Designing a minibinder against a Capsicum PLAT domain-containing protein

Our target is a PLAT domain-containing protein from Capsicum.

Target sequence: MGVAQVNQFWFHLMFILLSASISSISGDETNNCIYTAYVRTGPFDEDATDSKITLTLYDASGHGIRINNLVTWGGLMGKGYNYFERENLDMFSGKGPCLNGTICKMVLASDGTGRNHEWFCNYVEVTSTGAHKRCSQQLFTVDQWLSTNRSPYQLSATRNNCRRMSDEQQPLYDSESNHVVDVI

Starting binder sequence: MKEIFKAIVKDLGKMDMKDLRRIMSFLLRISENYDFDEEEEYLWRYLKAFMFRALRRLDRKERRERRRRR

Computed backbone of the complex, before any changes:
Amino acid sequence: MGVAQVNQFWFHLMFILLSASISSISGDETNNCIYTAYVRTGPFDEDATDSKITLTLYDASGHGIRINNLVTWGGLMGKGYNYFERENLDMFSGKGPCLNGTICKMVLASDGTGRNHEWFCNYVEVTSTGAHKRCSQQLFTVDQWLSTNRSPYQLSATRNNCRRMSDEQQPLYDSESNHVVDVI
Amino acid sequence: MKEIFKAIVKDLGKMDMKDLRRIMSFLLRISENYDFDEEEEYLWRYLKAFMFRALRRLDRKERRERRRRR
Repeated sequence: MGVAQVNQFWFHLMFILLSASISSISGDETNNCIYTAYVRTGPFDEDATDSKITLTLYDASGHGIRINNLVTWGGLMGKGYNYFERENLDMFSGKGPCLNGTICKMVLASDGTGRNHEWFCNYVEVTSTGAHKRCSQQLFTVDQWLSTNRSPYQLSATRNNCRRMSDEQQPLYDSESNHVVDVI
Repeated sequence: MKEIFKAIVKDLGKMDMKDLRRIMSFLLRISENYDFDEEEEYLWRYLKAFMFRALRRLDRKERRERRRRR
């Protein structure tokens, strides 16, 4: 039932797109991917943040994309919306160079600034899609405070689900500079 | 056209969060690579707003399920 029902759903969606306009995948740049992140803030009192949240994603080869400020990079929740509020599910999307493989490692970081600067993140789910690539979808369970005053007293969380990581230093794309930077 | 939209809306309501997020990613990719005219942009905004409402409904369901497992 699940597979057949999903296919029928896709047919209906494709019909709407064809009726409204023709959408072509052939217009995609071969080396650009669209990244989407879904970020759940926890259910606790005072776990919301006004801090700058950075998300860095890596594949197993060590190639990465760093998104320095999720909100300004690609916040999708509309003007005037308060991101990272208690129990929020926030959506972000933006363009960047494709990685060499499936995303398997994530670094989530807060700069600890602002009036509300302690944050509890439940999870981050990331998708990526590009020309000639299937949609990659990876869930990173965080369930951690990003705070200097709450255990584990770290402003960052790393989740590594890669089977093997390269020891070699690889280029890192930086969303603020819009080009690759060397990681020392 | 209206009947087709209603059918799609109903089917979206039956999907889980993971599948809906995958679909949203596909739609966002299309919007980055296609230049909409005025009527198409209107329909696109409507579809996107609908997808956001569907995700919020599933979000509330997920919150309830997470609380019950405690």

Every structure and binding outcome here comes from prediction, and none has been measured.

1. We begin with F5H/K18Q/E62D/R67Q, which is computed to be unfavorable against the starting design. In that design, the binder's K18 lies against target Q137, E62 forms a salt bridge with target R40, and R67 forms one with target E87. Shortening E62 or removing the charge of R67 could weaken those pairs, but the mutant has no reliable placement, so we cannot assign blame. The start remains the running best.

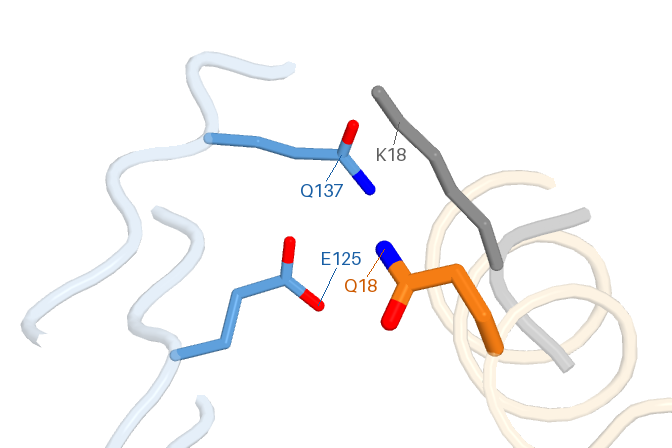
K18Q near target E125 and Q137, with the old side chain in gray, the new one in orange and target residues in blue. These views use one predicted model apiece and draw its polar contacts as dashes; a bond that most other predictions lack is treated as absent in the text.

2. R29K/I30V/N33E/D59E is also computed to be unfavorable. The binder's R29, in its second helix, pairs with target D28 and hydrogen bonds to the backbone of target G130, while D59 pairs with target R40. Both keep their charge, so geometry may matter, as may the other mutations. The complex is too uncertain to tell.

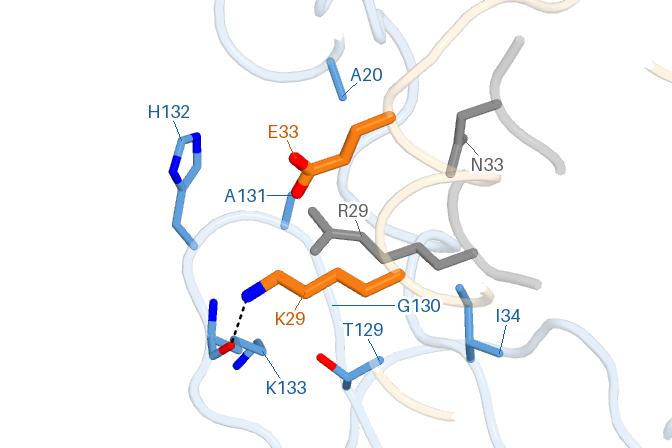
R29K and N33E, with target I34, T129, G130 and A131 among the residues shown.

3. R29F on its own is computed to be strongly favorable. The salt bridge and hydrogen bond of the arginine disappear, and the ring settles against target I34, T129, G130 and A131. The binder shifts, and its S25 gains a hydrogen bond to target T129. This largely nonpolar patch seems to prefer a flat, hydrophobic side chain to a flexible, charged one. R29F joins the running best.

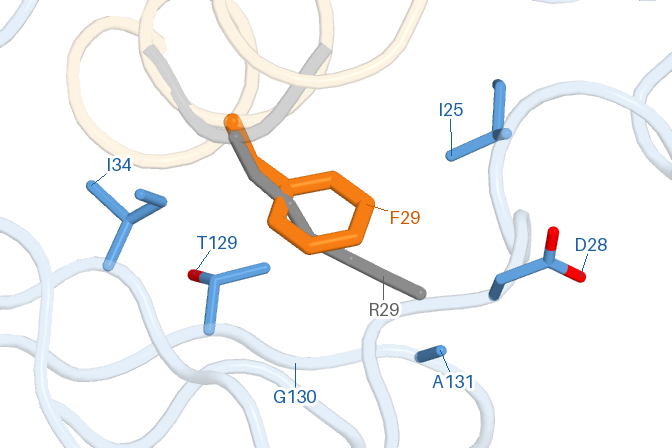
R29F beside target D28, I34, T129, G130 and A131.

4. One helical turn away, S25R is computed to be strongly unfavorable. The binder's small serine sits close to a target strand, hydrogen bonding to T127 and T129 there. With arginine, no dependable binding arrangement emerges. The likely explanation is that this spot has too little room for so long a side chain.

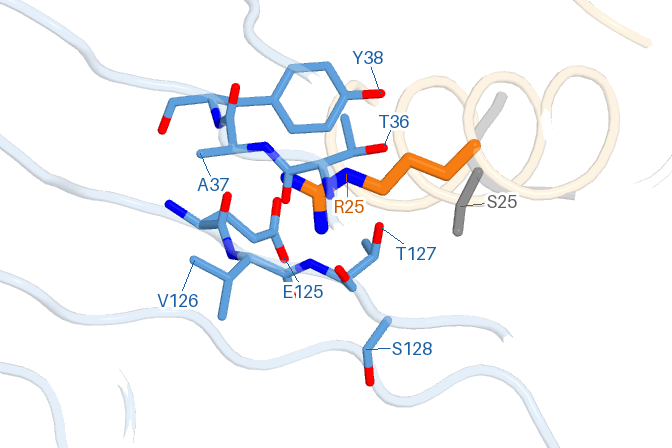
S25R laid onto the earlier design's pose, near target Y38, E125 and T127.

5. For M24Y/L28N/I30R/R45M, the change is computed to be very unfavorable. In the running best, the binder's M24 rests on target M91, I30 rests on target L17, and L28 grazes target I34 and L76, among others. Putting polar groups into these greasy surroundings could be costly, although the mutant cannot be placed well enough to check.

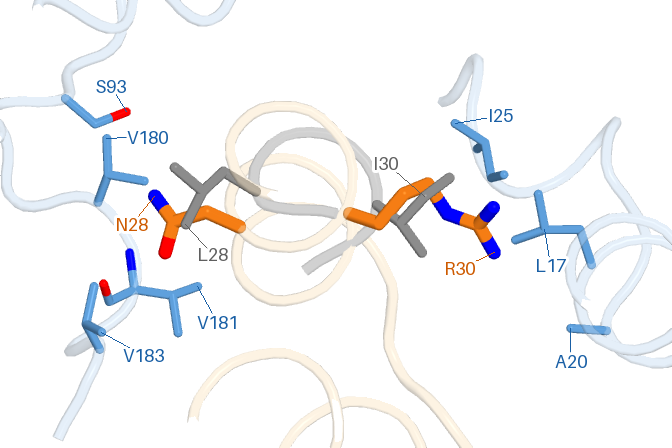
I30R and L28N laid onto the earlier design's pose, near target L17, I25 and S93.

6. I4S/R21I/I23A/E62D is computed to be strongly unfavorable as well. Isoleucine at binder position 21 still touches target Y38, but loses the arginine's salt bridge to target E125 and its hydrogen bond to target Y123. The shorter D62 keeps target R40 but no longer reaches Y123. The binder shifts and its first helix finds new contacts, which apparently cannot make up for the polar losses.

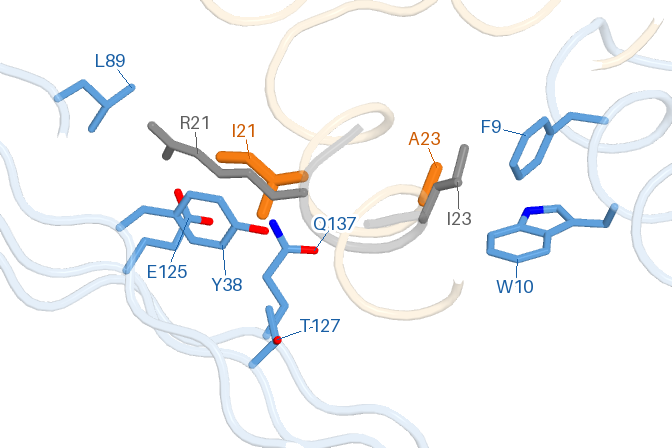
R21I and I23A, with target F9, W10, Y38 and E125 nearby.

7. Next comes F5V/L27M/Y34L/D59W, computed to be markedly unfavorable. The binder's F5 and L27 have no consistent target partners at this stage, whereas its loop residue Y34 touches target A20 and D59 pairs with target R40. Losing the ring or the acid might matter, as might changes within the binder's fold, but the model gives no trustworthy complex to inspect.

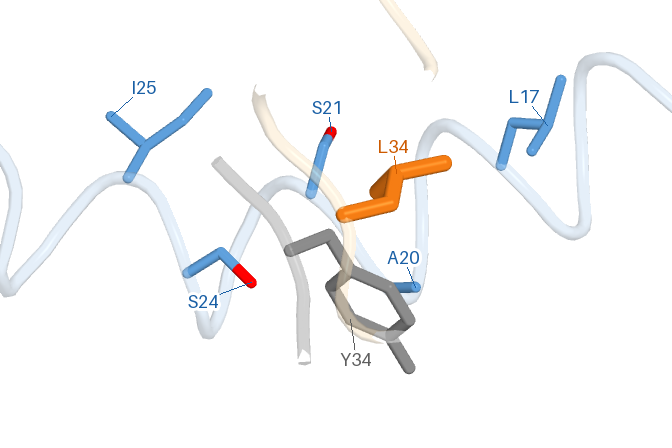
Y34L near target L17, A20, S21 and I25.

8. A charge reversal in the second helix, R22E, is computed to be favorable. The arginine touches target C135 and hydrogen bonds to target Q137; the glutamate keeps C135 and meets target W10. As the binder shifts, its R21 trades a hydrogen bond with target Y123 for one with Q137 and lies against target E125. The glutamate makes no salt bridge to the target, so the benefit may come from this reseating. We carry R22E forward.

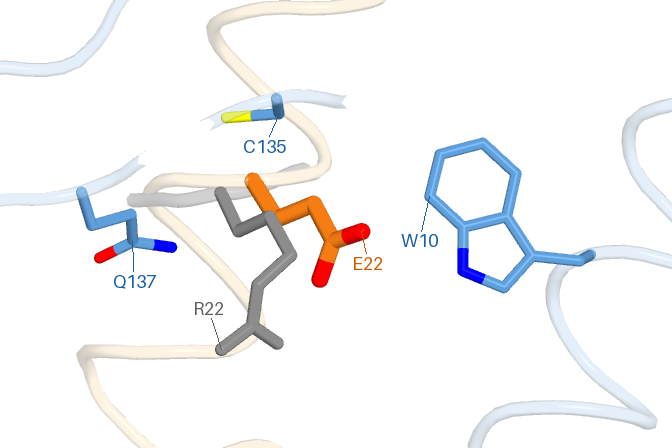
R22E beside target W10, C135 and Q137.

9. N33M is computed to be unfavorable relative to the new running best. The asparagine, at the end of the binder's second helix, has no lasting target contact, and the methionine reaches target I25. An added hydrophobic contact sounds helpful, so the contacts do not explain this result.

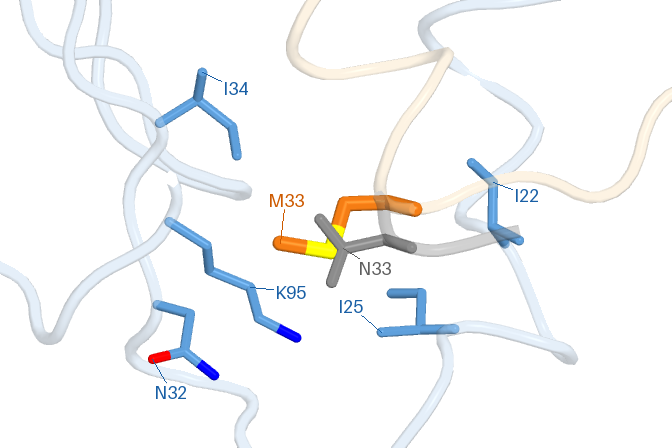
N33M near target I22, I25 and N32.

10. With I4T/R21F/N33W/W44I, the outcome is computed to be strongly unfavorable. The binder's F21 spreads across target Y38, L89 and Y123, but cannot form the salt bridge with target E125. Its I44 loses the tryptophan's contact with target L17, and T4 covers less of the target helix. The binder shifts too. No mutation is isolated, but removing R21 again accompanies a large loss.

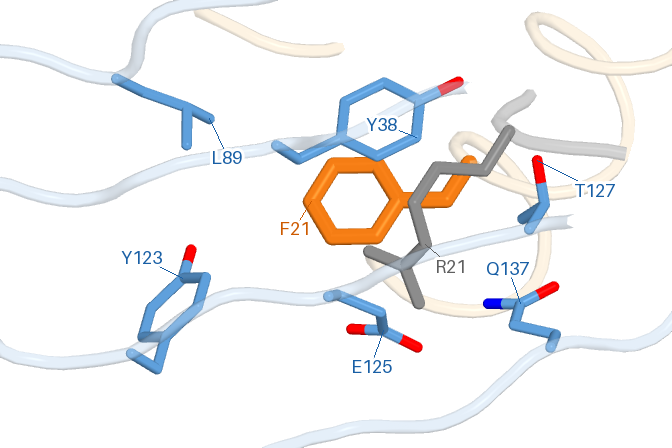
R21F among target Y38, L89, Y123, E125 and Q137.

11. K14R/L28A/F29N/I30R is likewise computed to be very unfavorable. It replaces the binder's F29 ring, which covers target I34 and the stretch from T129 to A131, with a small polar amide, and its placement becomes uncertain. Given mutant 3, that replacement is a natural suspect, although I30R has also appeared in an unfavorable combination before.

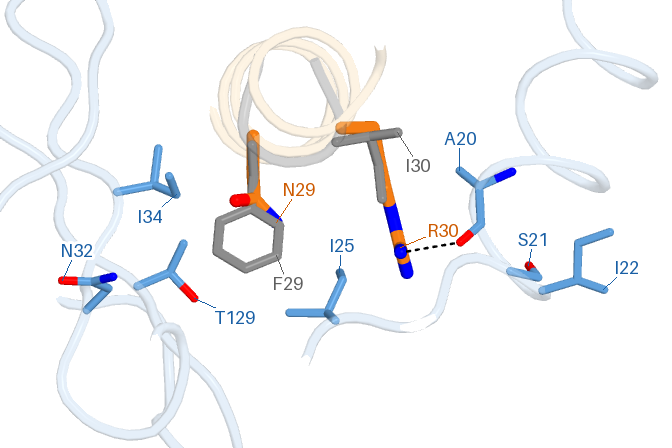
F29N and I30R near target I25, I34 and T129.

12. The single mutation Y34M is computed to be strongly unfavorable. In the running best, this binder loop residue now touches target I22 and I25, and methionine touches the same residues, so the contacts leave the loss unexplained. Perhaps the rigid ring helps shape the loop, which would also fit the result with leucine in mutant 7.

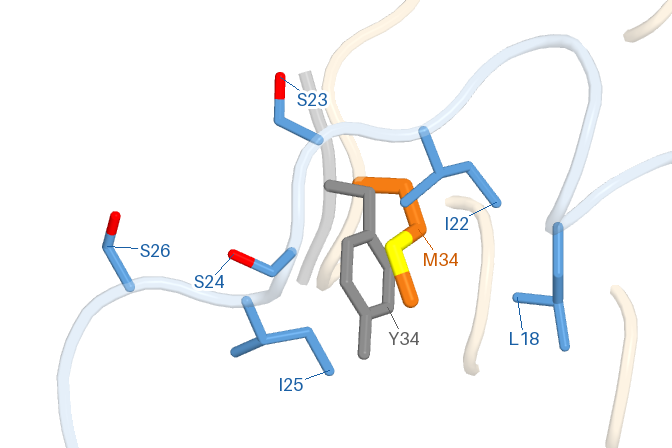
Y34M beside target I22, S23 and I25.

13. The combination M24V/F26Y/E40L/D59Y is computed to be sharply unfavorable. The binder's F26 lies among target W10, L13 and L17; tyrosine keeps W10 but leaves the leucines and hydrogen bonds to the backbone of target C135. Meanwhile, the binder's Y59 gives up the salt bridge with target R40. Either loss could contribute, while V24 and L40 keep their predecessors' contacts.

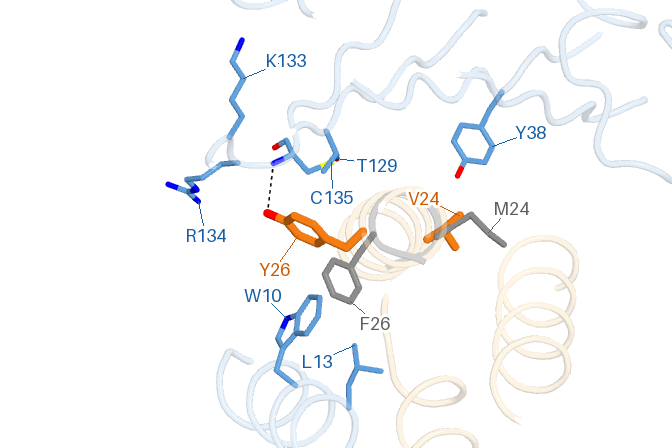
F26Y and M24V, with target W10, L13, Y38 and C135.

14. Even the conservative D11E is computed to be unfavorable. The aspartate in the binder's first helix touches target F9, and the longer glutamate does not hold that contact. Far away, the binder's R66 leaves target N122 and R67 loses its salt bridge with target E87. A small change at one end may therefore alter how the other end sits.

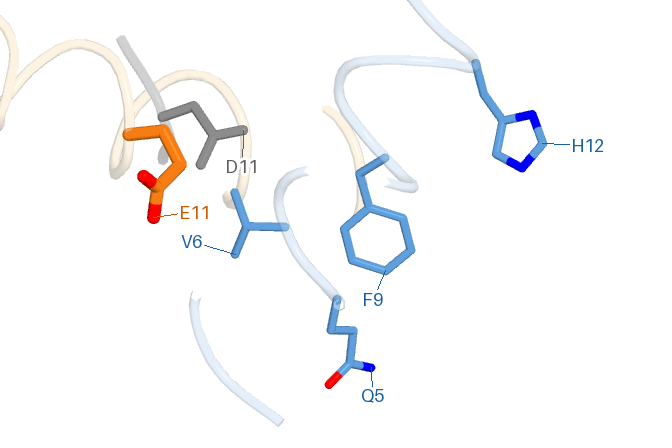
D11E near target Q5, V6, F9 and H12.

15. K14Y/E40L/F52M/R63K is computed to be roughly neutral. The binder's Y14 rests on target Q5, and M52 keeps target M91 while exchanging target L76 for M77. Its K63 stays beside target E87 but loses the arginine's hydrogen bond to that backbone. Gains and losses may cancel, or these positions may simply be tolerant. The running best stands.

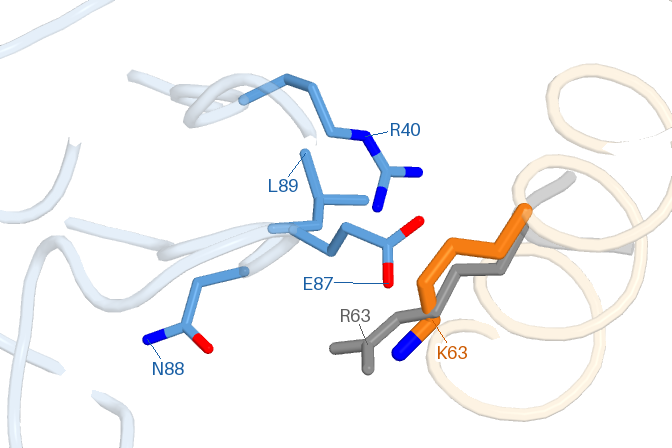
R63K near target R40, E87, N88 and L89.

16. L28R, too, is computed to be about neutral. The binder's leucine only brushes target I34, T36, L76 and S93, whereas arginine lies against S93 and hydrogen bonds to it. That bond may just repay the cost of bringing a charge into the interface. We do not keep this mutant.

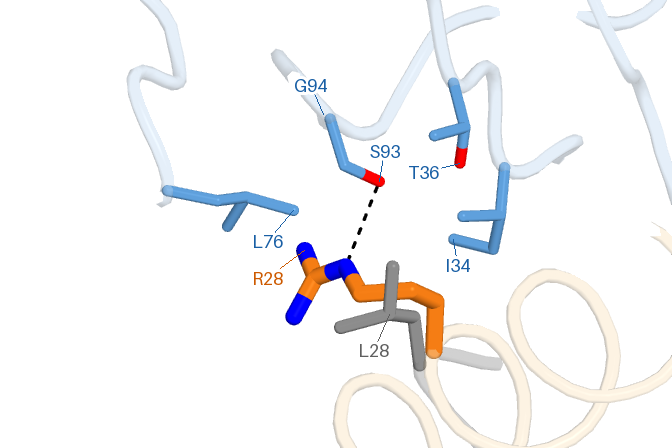
L28R beside target I34, T36, L76 and S93.

17. L28R/E32M/D35E/E40Q is computed to be favorable. The binder's R28 again bonds to target S93, and also touches target L76. Its M32 keeps the glutamate's contact with target I34, extends to target G94 and K95, and makes a backbone hydrogen bond with K95. In the third helix, Q40 adds a hydrogen bond to the backbone of target S21, while the loop residue E35 only skims target S23. Since L28R alone is neutral, the gain appears to need at least one of its companions, but we cannot say which. All four enter the running best.

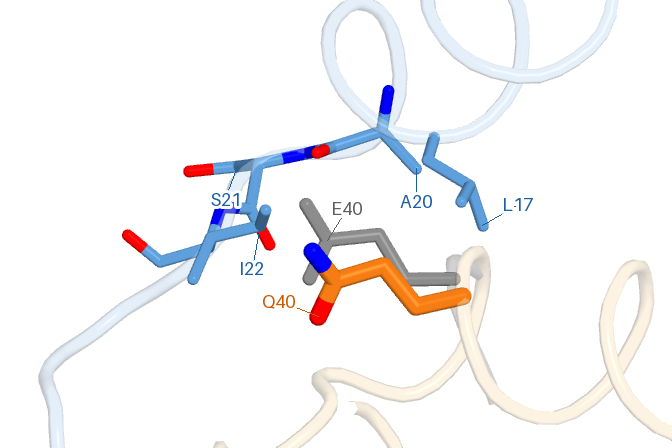
E40Q near target L17, A20, S21 and I22.

18. I4A is computed to make essentially no difference. Alanine in the binder's first helix touches target H12, F15 and I16, just as isoleucine does, and the binder's M1 and A7 pick up contacts nearby. Bulk seems unnecessary here, so the smaller size of serine and threonine in mutants 6 and 10 is unlikely to explain those losses by itself. The running best keeps I4.

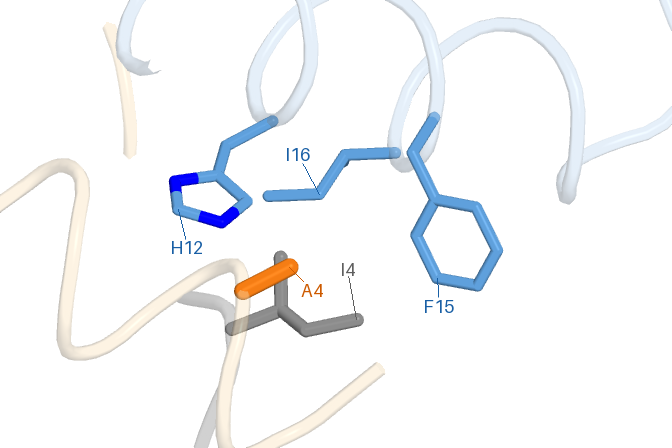
I4A beside target H12, F15 and I16.

The overall best is mutant 17, which carries R22E/L28R/F29F's ring from R29F/E32M/D35E/E40Q; written against the start, that is R22E/L28R/R29F/E32M/D35E/E40Q. It is computed to be far more favorable than the starting design, and its interface is predicted with confidence.

Final binder sequence: MKEIFKAIVKDLGKMDMKDLREIMSFLRFISMNYEFDEEQEYLWRYLKAFMFRALRRLDRKERRERRRRR

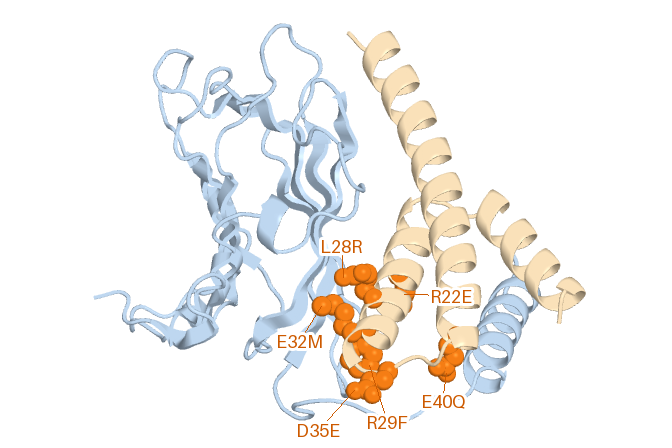
The whole final complex, with the target in pale blue, the binder in pale orange and side chains that differ from the start as orange spheres.

So what does this target want? The predictions favor a binder that covers its N-terminal helix with nonpolar side chains and meets its strands with a mix of nonpolar and polar ones. The binder's I8, L12, I23, F26, L27 and W44 cover target F9, W10, L13 and L17, while F52 and L55 meet target M91. Single mutations give the clearest preferences: an aromatic ring at binder position 29 against target I34 and A131, a small serine at 25, glutamate over arginine at 22, tyrosine at 34, aspartate at 11 and asparagine over methionine at 33.

The evidence for the charged contacts is less direct, since it comes from combined mutations. It favors keeping the binder's R21 opposite target E125, D59 and E62 opposite target R40, and R67 opposite target E87. The binder's R28, M32, E35 and Q40 are favored as a set, and position 4 tolerates a smaller nonpolar residue. The predictions argue against crowding position 25, replacing the ring at 34 with a flexible chain, and trading salt bridges for hydrophobic bulk. They also warn us that an extra contact does not always make a better design.